# Side-chain changes in a minibinder against a MerR family regulator

The target is a MerR family transcriptional regulator from Chloroflexota, possibly just one domain of the protein.

Target sequence: METGLTIQQVAQQTGLSIDTLRYYERIKLLEPIGRAQNGHRRYTQHDLAWIDLLIRLRNTGMPRAQMVRFAQLRRQGSATLTERRLMLEQHQHSLERHMQELEQHMAELQQKIARIKEREEQRDAASHAAHDFGQSEAAVVASDLETT

The starting design was a helical minibinder of 93 residues: MSPIEREAERIVRRMERLVRRMERLVRRIRRLPRGSRRRRRLRRRVRRLLARLDRLFLRMMQLTQPPAVVRRYEPRLIRLARERDEIDDQANQ

Computed backbone of the complex, before any changes:
């Protein structure tokens, strides 16, 4: 009995292309995947959990060389647990620095938005003063339609 | 071009040349009788070239690749990995 997922099923579940999965095996991000008697790859649940972690590391910007090194250490088992933890902590620190940079950019953007809103209020106050000297009041209905 | 980009281009072009050579060898293998001495010789040659290609995949990963280098070369590497598997399958039929 051959258990596990086919490469097509893994591609569908992970969003990776079949060619990308083969490439990951070639560059040693994945260990050679076990094969059924017909020669087709069969992915275990352990393979899927590992692929999920690889995708997360890739999406958060870990360099390919570090991902390959992490995979090499993983294959050595519990003897490398400390080194693997340190690699993930280093990656975490890099992400924390990037988040701090984004927070600064967000604060700068928020200040710019607030300034523009202030200028809009000043513009609108001047317009209402000009409009009160002889303007119709038809705009009230239109403003209700724009508040969503 | 940066030194890393130059080295990456050199490696990938070498890989592409190996694939083209192996494709030609596999076409010759398929025309030869099963079990012939010449067919066995060519299959051994293809296996040696596949091993060389596999080492080049790993050498490419030893380069420190900034994101721009990954974007430029990873699609070619993914294609080469597919072609590598196709050659291996065809040579072992």
């Amino acid at each position: 009995m051959e258990t596990g997922l086919t490469i097509q099923q893994v591609a569908q579940q992970t969003g990776l292309s079949i060619d990308t999965l083969r490439y990951y095996e070639r560059i040693k991000l994945l260990e050679p995947i076990g094969r059924a008697q017909n020669g087709h790859r069969r992915y275990t649940q352990h393979d899927l959990a590992w692929i999920d972690l690889l995708i997360r590391l890739r999406n958060t910007g870990m360099p390919r060389a570090q991902m390959v090194r992490f995979a090499q250490l993983r294959r050595q088992g519990s003897a490398t647990l400390t080194e693997r933890r340190l690699m993930l902590e280093q990656h975490q620190h890099s992400l924390e620095r990037h988040m701090q940079e984004l927070e600064q950019h967000m604060a700068e953007l928020q200040q710019k938005i607030a300034r523009i809103k202030e200028r809009e209020e000043q513009r609108d106050a001047a317009s209402h003063a000009a409009h009160d000297f002889g303007q119709s009041e038809a705009a009230v209905v239109a403003s209700d339609l724009e508040t969503t | 071009m940066s030194p890393i980009e130059r080295e990456a281009e050199r490696i990938v072009r070498r890989m592409e040349r190996l694939v083209r050579r192996m494709e030609r060898l596999v076409r010759r293998i398929r025309r030869l009788p099963r079990g012939s001495r010449r067919r066995r010789r060519l299959r051994r040659r293809v296996r040696r070239l596949l091993a060389r290609l596999d080492r080049l995949f790993l050498r490419m990963m030893q380069l420190t690749q900034p994101p721009a280098v990954v974007r430029r070369y990873e699609p070619r590497l993914i294609r080469l990995a597919r072609e590598r598997d196709e050659i291996d399958d065809q040579a072992n039929q």

The site on the target is mostly helical and rich in arginine. Its helices supply Asp19, Thr20, Arg22, Tyr23, Arg26, Ile27, Arg64, Ala65 and Val68, while loops add Ser17, Lys28, Arg35, Arg41 and Pro63. The binder faced it with its second and third helices.

All structures and binding effects here are model predictions, not experimental findings. Each mutant was built on the running best, initially the starting design, and compared with it.

## Asp85Asn

Asp85, on the binder's third helix, formed salt bridges with target Arg26 and Arg41. With asparagine there, predicted binding came out worse than the running best.

Asn85 only grazed target Arg22 and Arg26, and binder Phe57 and Leu58 lost contacts as well. Asparagine keeps aspartate's shape without its charge, so these arginines probably need a negative partner.

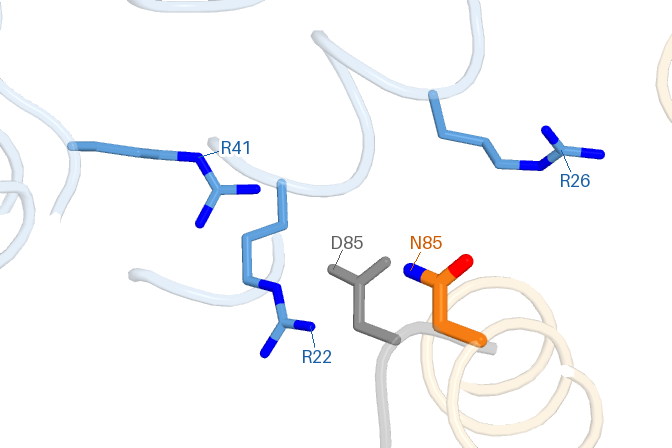
Asp85Asn with target Arg22, Arg26 and Arg41; close-ups show the old side chain in gray, the new in orange and target residues in blue. Dashes in these pictures mark polar contacts in a single prediction; some don't hold up in repeat predictions, and the text doesn't count them.

## Leu58Glu

Leu58, on the binder's second helix, lay against target Ile27 and Lys28. With glutamate, predicted binding stayed about where it was.

Glu58 found no lasting partner, and binder Phe57 and Met61 let go of target Ile27 and Val68, respectively. Those contacts appeared dispensable, but the change was not kept.

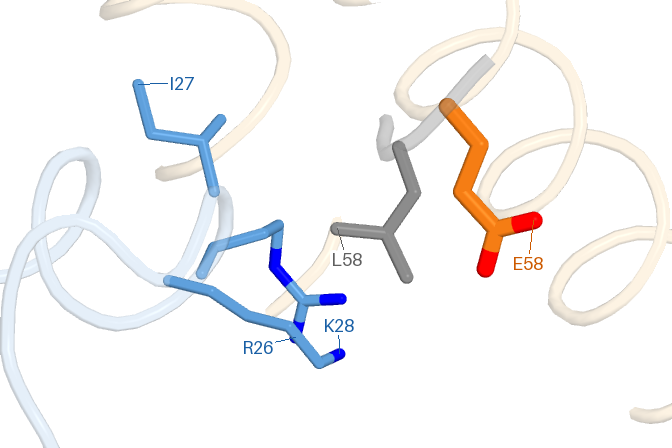
Leu58Glu with target Arg26, Ile27 and Lys28.

## Ile78Asp

The binder's Ile78, on the third helix, rested on target Asp19 and Tyr23. The predicted affinity with aspartate trailed far behind the running best.

No reliable bound arrangement emerged. The change plausibly removed greasy cover from the tyrosine ring while putting a negative charge beside Asp19.

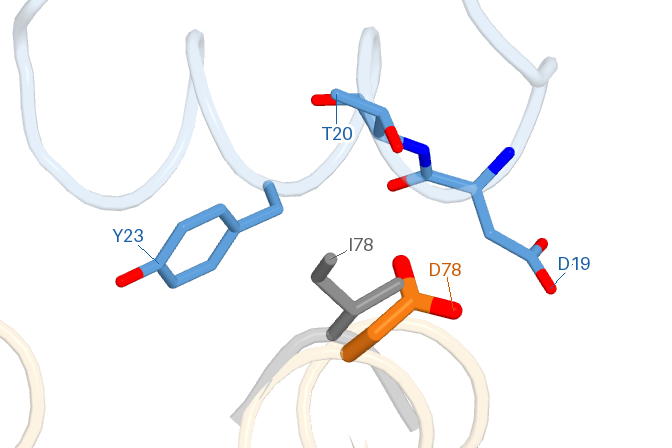
Ile78Asp, laid onto the earlier design's pose, with target Asp19, Thr20 and Tyr23.

## Asp54Asn and Ile78Glu

Asp54, on the binder's second helix, touched target Arg26 and formed a salt bridge with it, while Ile78 met Asp19 and Tyr23. This mutant's affinity was estimated to be far lower than that of the running best.

The binder could not be placed with confidence. A lost bridge or an acid near Asp19 could each be responsible, and this pair could not separate them.

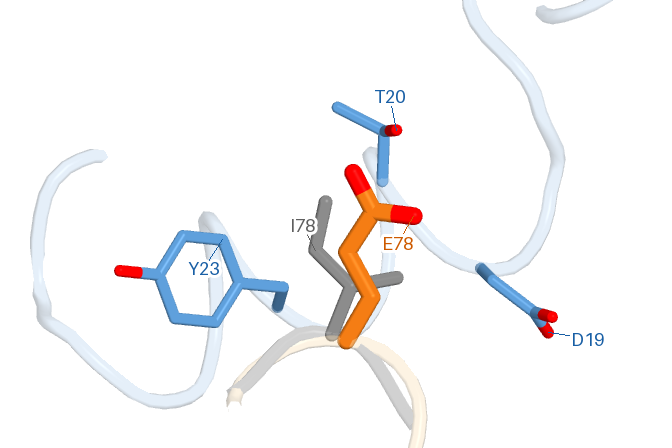
Ile78Glu, laid onto the earlier design's pose, with target Asp19, Thr20 and Tyr23.

## Leu77Ile and Ile78Val

These neighbors on the binder's third helix both touched target Tyr23, with Ile78 also reaching Asp19. The computed verdict on the pair was that binding worsened.

The pose was uncertain, although both positions stayed hydrophobic. Isoleucine branches closer to the backbone than leucine, and valine is shorter than isoleucine, so either might have spoiled the fit around the ring.

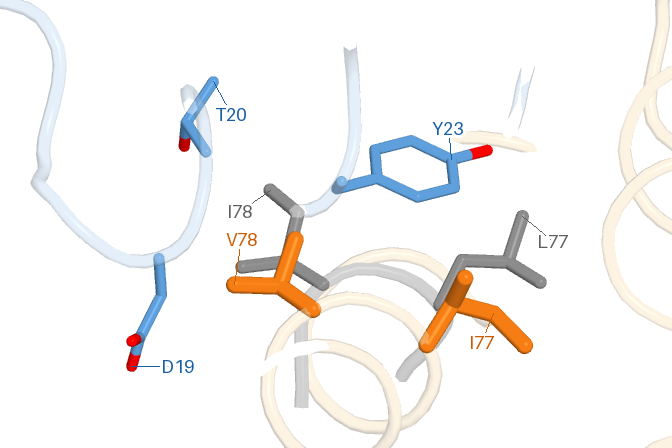
Ile78Val and Leu77Ile with target Asp19, Thr20 and Tyr23.

## Glu74Gln and Leu77Glu

Binder Glu74, on the third helix, formed a salt bridge with target Arg64 and, like Leu77, leaned on Tyr23. Against the running best, these changes were predicted to make a much poorer binder.

There was no dependable pose to inspect. Neutralizing the bridge and placing a charge against the ring were both possible causes.

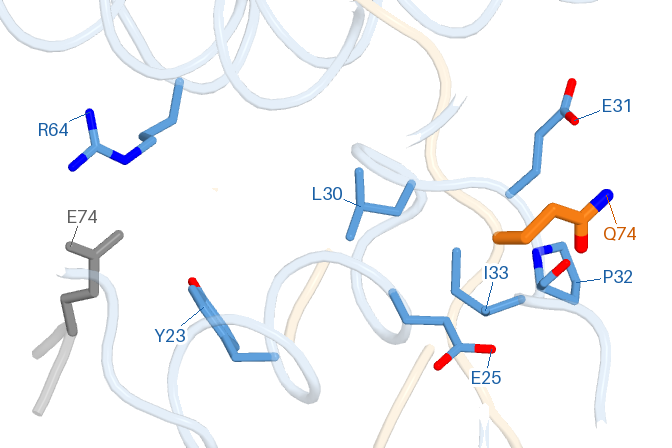
Glu74Gln, laid onto the earlier design's pose, with target residues including Tyr23 and Arg64.

## Glu74Ser

Here the binder's Glu74, partner to target Tyr23 and Arg64, was changed alone. The mutant's predicted binding was far worse than the running best.

The complex was again poorly defined. Serine is short and neutral, so it probably could neither reach the ring nor hold Arg64, and this design apparently had no substitute.

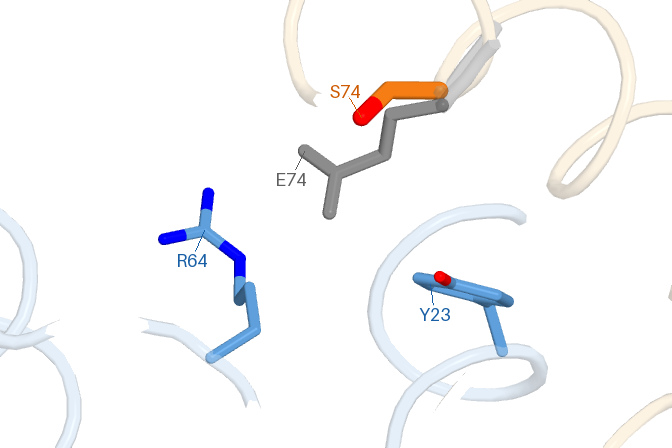
Glu74Ser, laid onto the earlier design's pose, with target Tyr23 and Arg64.

## Leu77Phe and Arg82Val

On the binder's third helix, Leu77 touched target Tyr23, and Arg82 lay against Asp19 in a salt bridge. With both changed, predicted binding dropped steeply.

No convincing pose was found. Valine cannot pair with an acid, and phenylalanine may have crowded the tyrosine, but neither could be blamed individually.

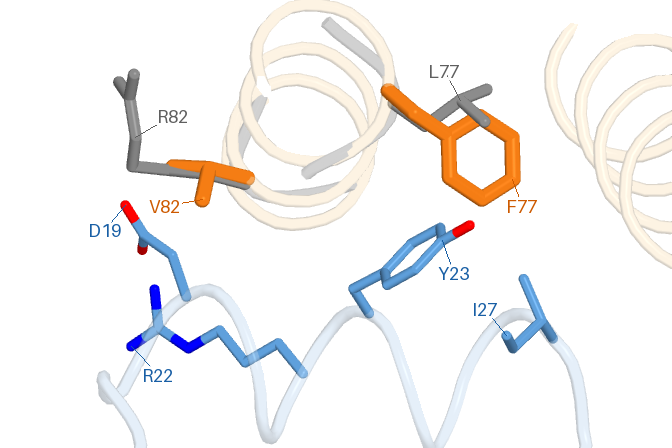
Arg82Val and Leu77Phe, laid onto the earlier design's pose, with target Asp19, Arg22, Tyr23 and Ile27.

## Asp54Asn

This mutant changed only binder Asp54, the second helix's salt-bridge partner for target Arg26. Its expected affinity fell well short of the running best.

The binder had no well-defined placement. Since the two side chains are so similar in size, the missing charge was the likely cause. This change alone could also have accounted for the earlier result with Ile78Glu.

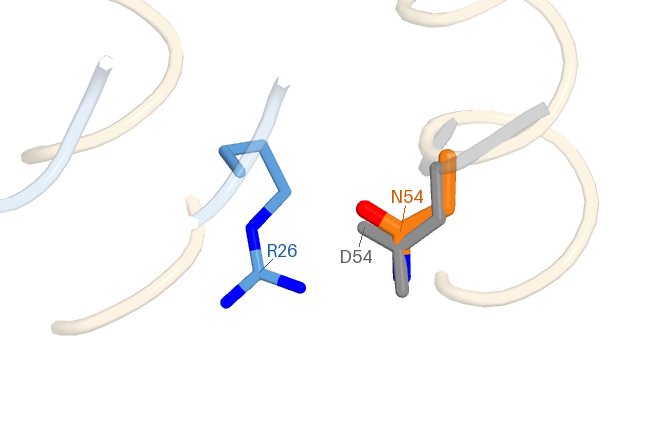
Asp54Asn, laid onto the earlier design's pose, with target Arg26.

## Leu77Tyr

Binder Leu77, which sat against target Tyr23, became a tyrosine itself. The mutant's affinity was estimated to be lower than that of the running best.

Its pose was too uncertain to read contacts from. Every mutant that replaced Leu77 had lost ground, suggesting a spot suited to leucine's shape, though only this one tested the position alone.

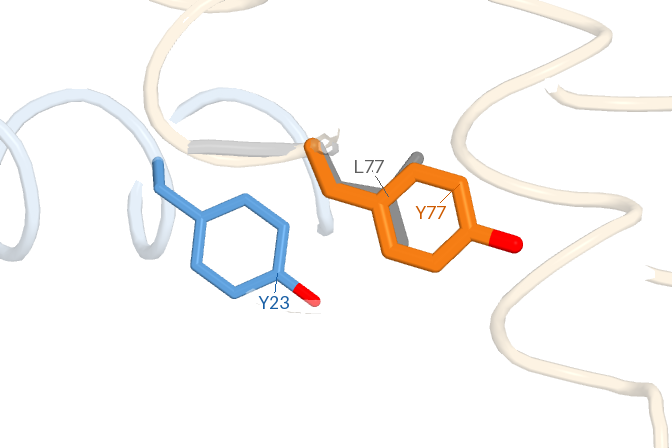
Leu77Tyr with target Tyr23.

## Arg37Pro and Val70Phe

Arg37, on the binder's second helix, had no stable contact with the target, while Val70, on the third, touched target Arg64. In the model's verdict, binding improved, and this mutant became the running best.

Pro37 stayed clear of the target, whereas Phe70 lay against both Tyr23 and Arg64. Binder Thr64 gained hydrogen bonds to target Arg64, and binder Gln65 gained one to the backbone of target Ala65. Meanwhile, binder Phe57 left Ile27, and Glu74 lost both its Tyr23 contact and its Arg64 bridge.

The new ring may have taken over Glu74's role, which serine could not have done. Still, neither change was tested alone, so proline may have contributed.

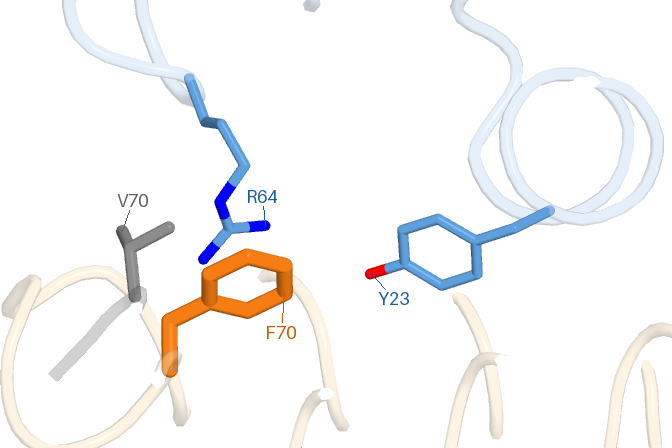
Val70Phe with target Tyr23 and Arg64.

## Arg84Tyr

Arg84, on the binder's third helix, pressed against target Arg26, bringing like charges together. Tyrosine was predicted to make a better binder than the running best, and it was carried forward.

Tyr84 kept the contact with Arg26. It probably helped by removing repulsion while offering an aromatic face, a good partner for arginine's flat, charged tip.

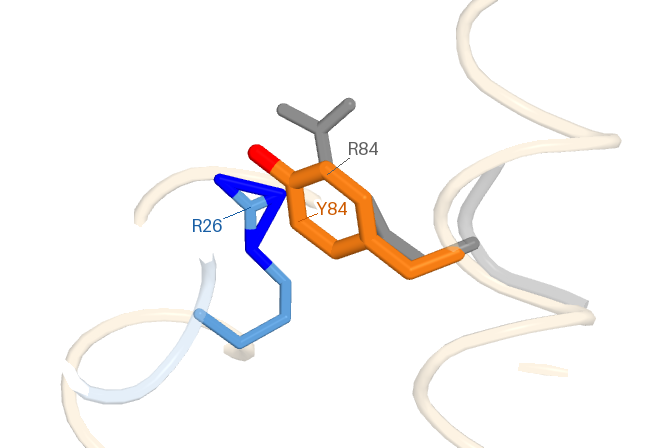
Arg84Tyr with target Arg26.

## Met61Phe and Phe70Tyr

Met61, on the binder's second helix, touched target Ile27 and Val68, and Phe70 lay on Tyr23 and Arg64. Together, the changes gave worse predicted binding than the running best.

Phe61 kept methionine's partners and added target Arg64 and Ala65, while Tyr70 touched the same residues as before. The contacts did not explain the decline, though a rigid ring or an extra hydroxyl may have fitted poorly.

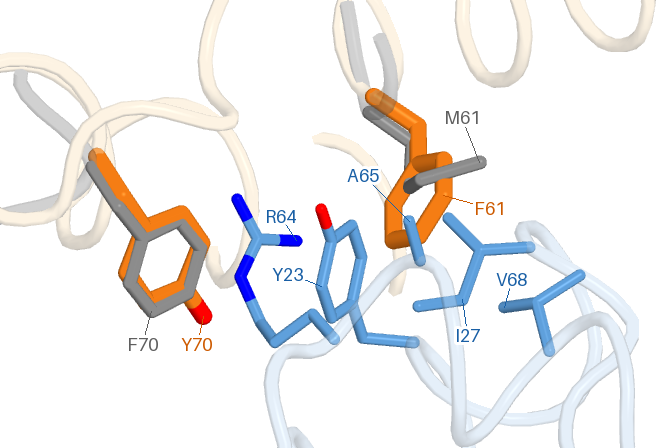
Met61Phe and Phe70Tyr with target Tyr23, Ile27, Arg64, Ala65 and Val68.

## Met61His

Binder Met61, against target Ile27 and Val68, was next changed alone. With histidine, predicted binding went down.

His61 retained both partners and also touched and hydrogen-bonded to target Arg64. Added contacts again brought no benefit, perhaps because this greasy patch suits a flexible, nonpolar chain better than a ring.

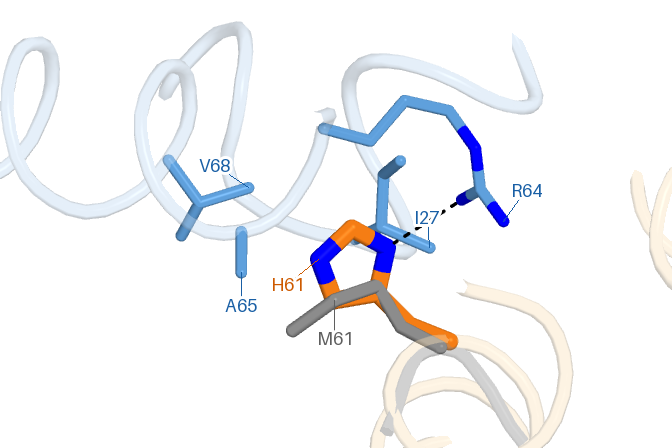
Met61His with target Ile27, Arg64, Ala65 and Val68.

## Phe70Asn and Tyr84Asn

The binder's Phe70 covered target Tyr23 and Arg64, and its Tyr84 lay on Arg26. The computed affinity with asparagine at both positions was far below the running best.

Asn70 hydrogen-bonded to Arg64 but left Tyr23, Asn84 still touched Arg26, and binder Asp85 gained a salt bridge to Arg26. These polar gains apparently could not replace broad aromatic surfaces, although each change's share was unknown.

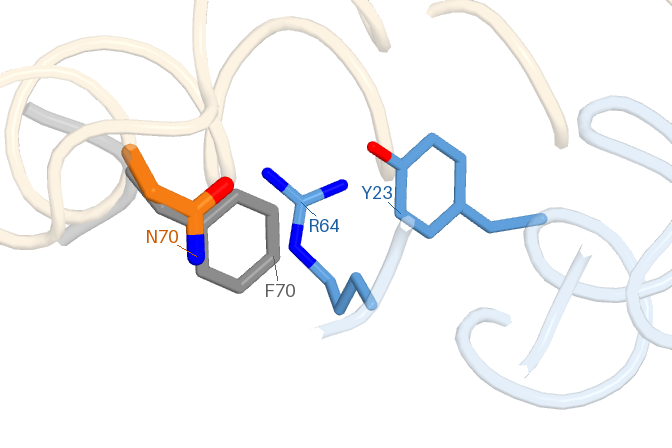
Phe70Asn with target Tyr23 and Arg64.

## Ile78Leu

Binder Ile78 still rested on target Asp19 and Tyr23. The leucine mutant's affinity was estimated to be higher, making it the running best.

Leu78 touched the same residues, so the contacts alone did not explain the gain. Leucine keeps the greasy bulk that the acids and valine lacked, and it may have fitted more snugly or stabilized the helix better than isoleucine.

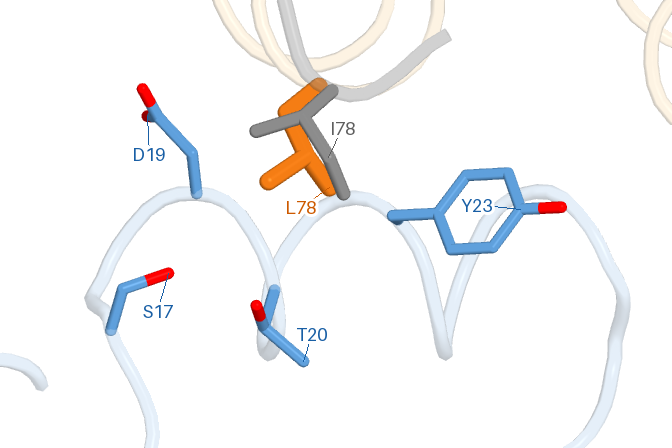
Ile78Leu with target Ser17, Asp19, Thr20 and Tyr23.

## Asp89Glu

In the running best, Asp89, near the end of the binder's third helix, formed a salt bridge with target Arg35. The computed verdict on glutamate was that binding held steady.

Glu89 made no persistent contact, suggesting that this outlying bridge added little. Aspartate was retained.

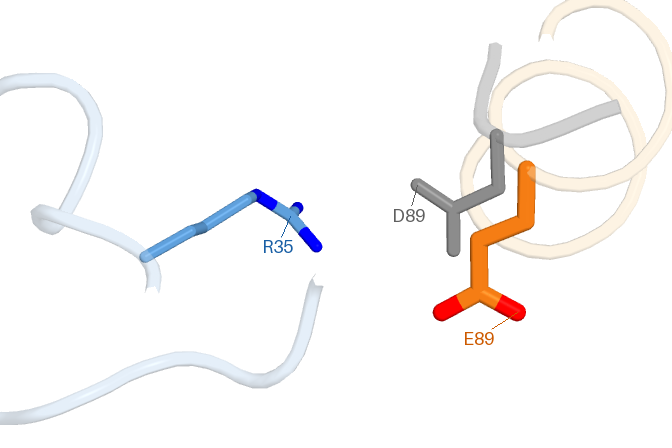
Asp89Glu with target Arg35.

## What the target wants from a binder

The best design overall carried Arg37Pro, Val70Phe, Arg84Tyr and Ile78Leu. It had a confidently modelled interface and was predicted to bind far better than the start.

Final sequence: MSPIEREAERIVRRMERLVRRMERLVRRIRRLPRGSPRRRRLRRRVRRLLARLDRLFLRMMQLTQPPAVFRRYEPRLLRLAREYDEIDDQANQ

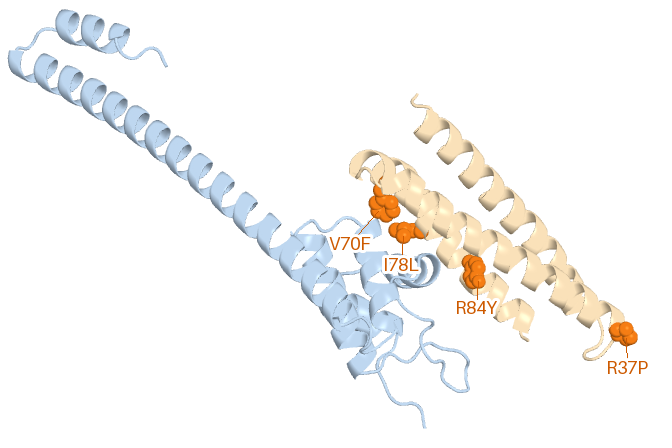
The final complex, with the target in pale blue, the binder in pale orange and side chains that differ from the start as orange spheres.

The predictions favored nonpolar cover for target Tyr23, supplied by binder Phe57, Phe70, Leu77, Leu78 and Ala81, with flexible Met61 against target Ile27 and Val68. Target Arg64 was held by binder Phe70 and Thr64 in the final design, and by Glu74 in the start.

Around that core, the predictions favored complementary charges: binder Asp54 for target Arg26, and Asp85 for Arg22, Arg35 and Arg41. Binder Arg82 paired with target Asp19, though it was never changed alone. At binder position 84, tyrosine suited target Arg26 better than arginine did. Positions 58 and 89 each tolerated glutamate.

On the binder, the predictions argued against neutralizing Asp54 or Asp85, putting an acid at 78 or a ring at 61 or 77, shortening Glu74 with nothing to replace it, and trading both aromatics at 70 and 84 for small polar side chains.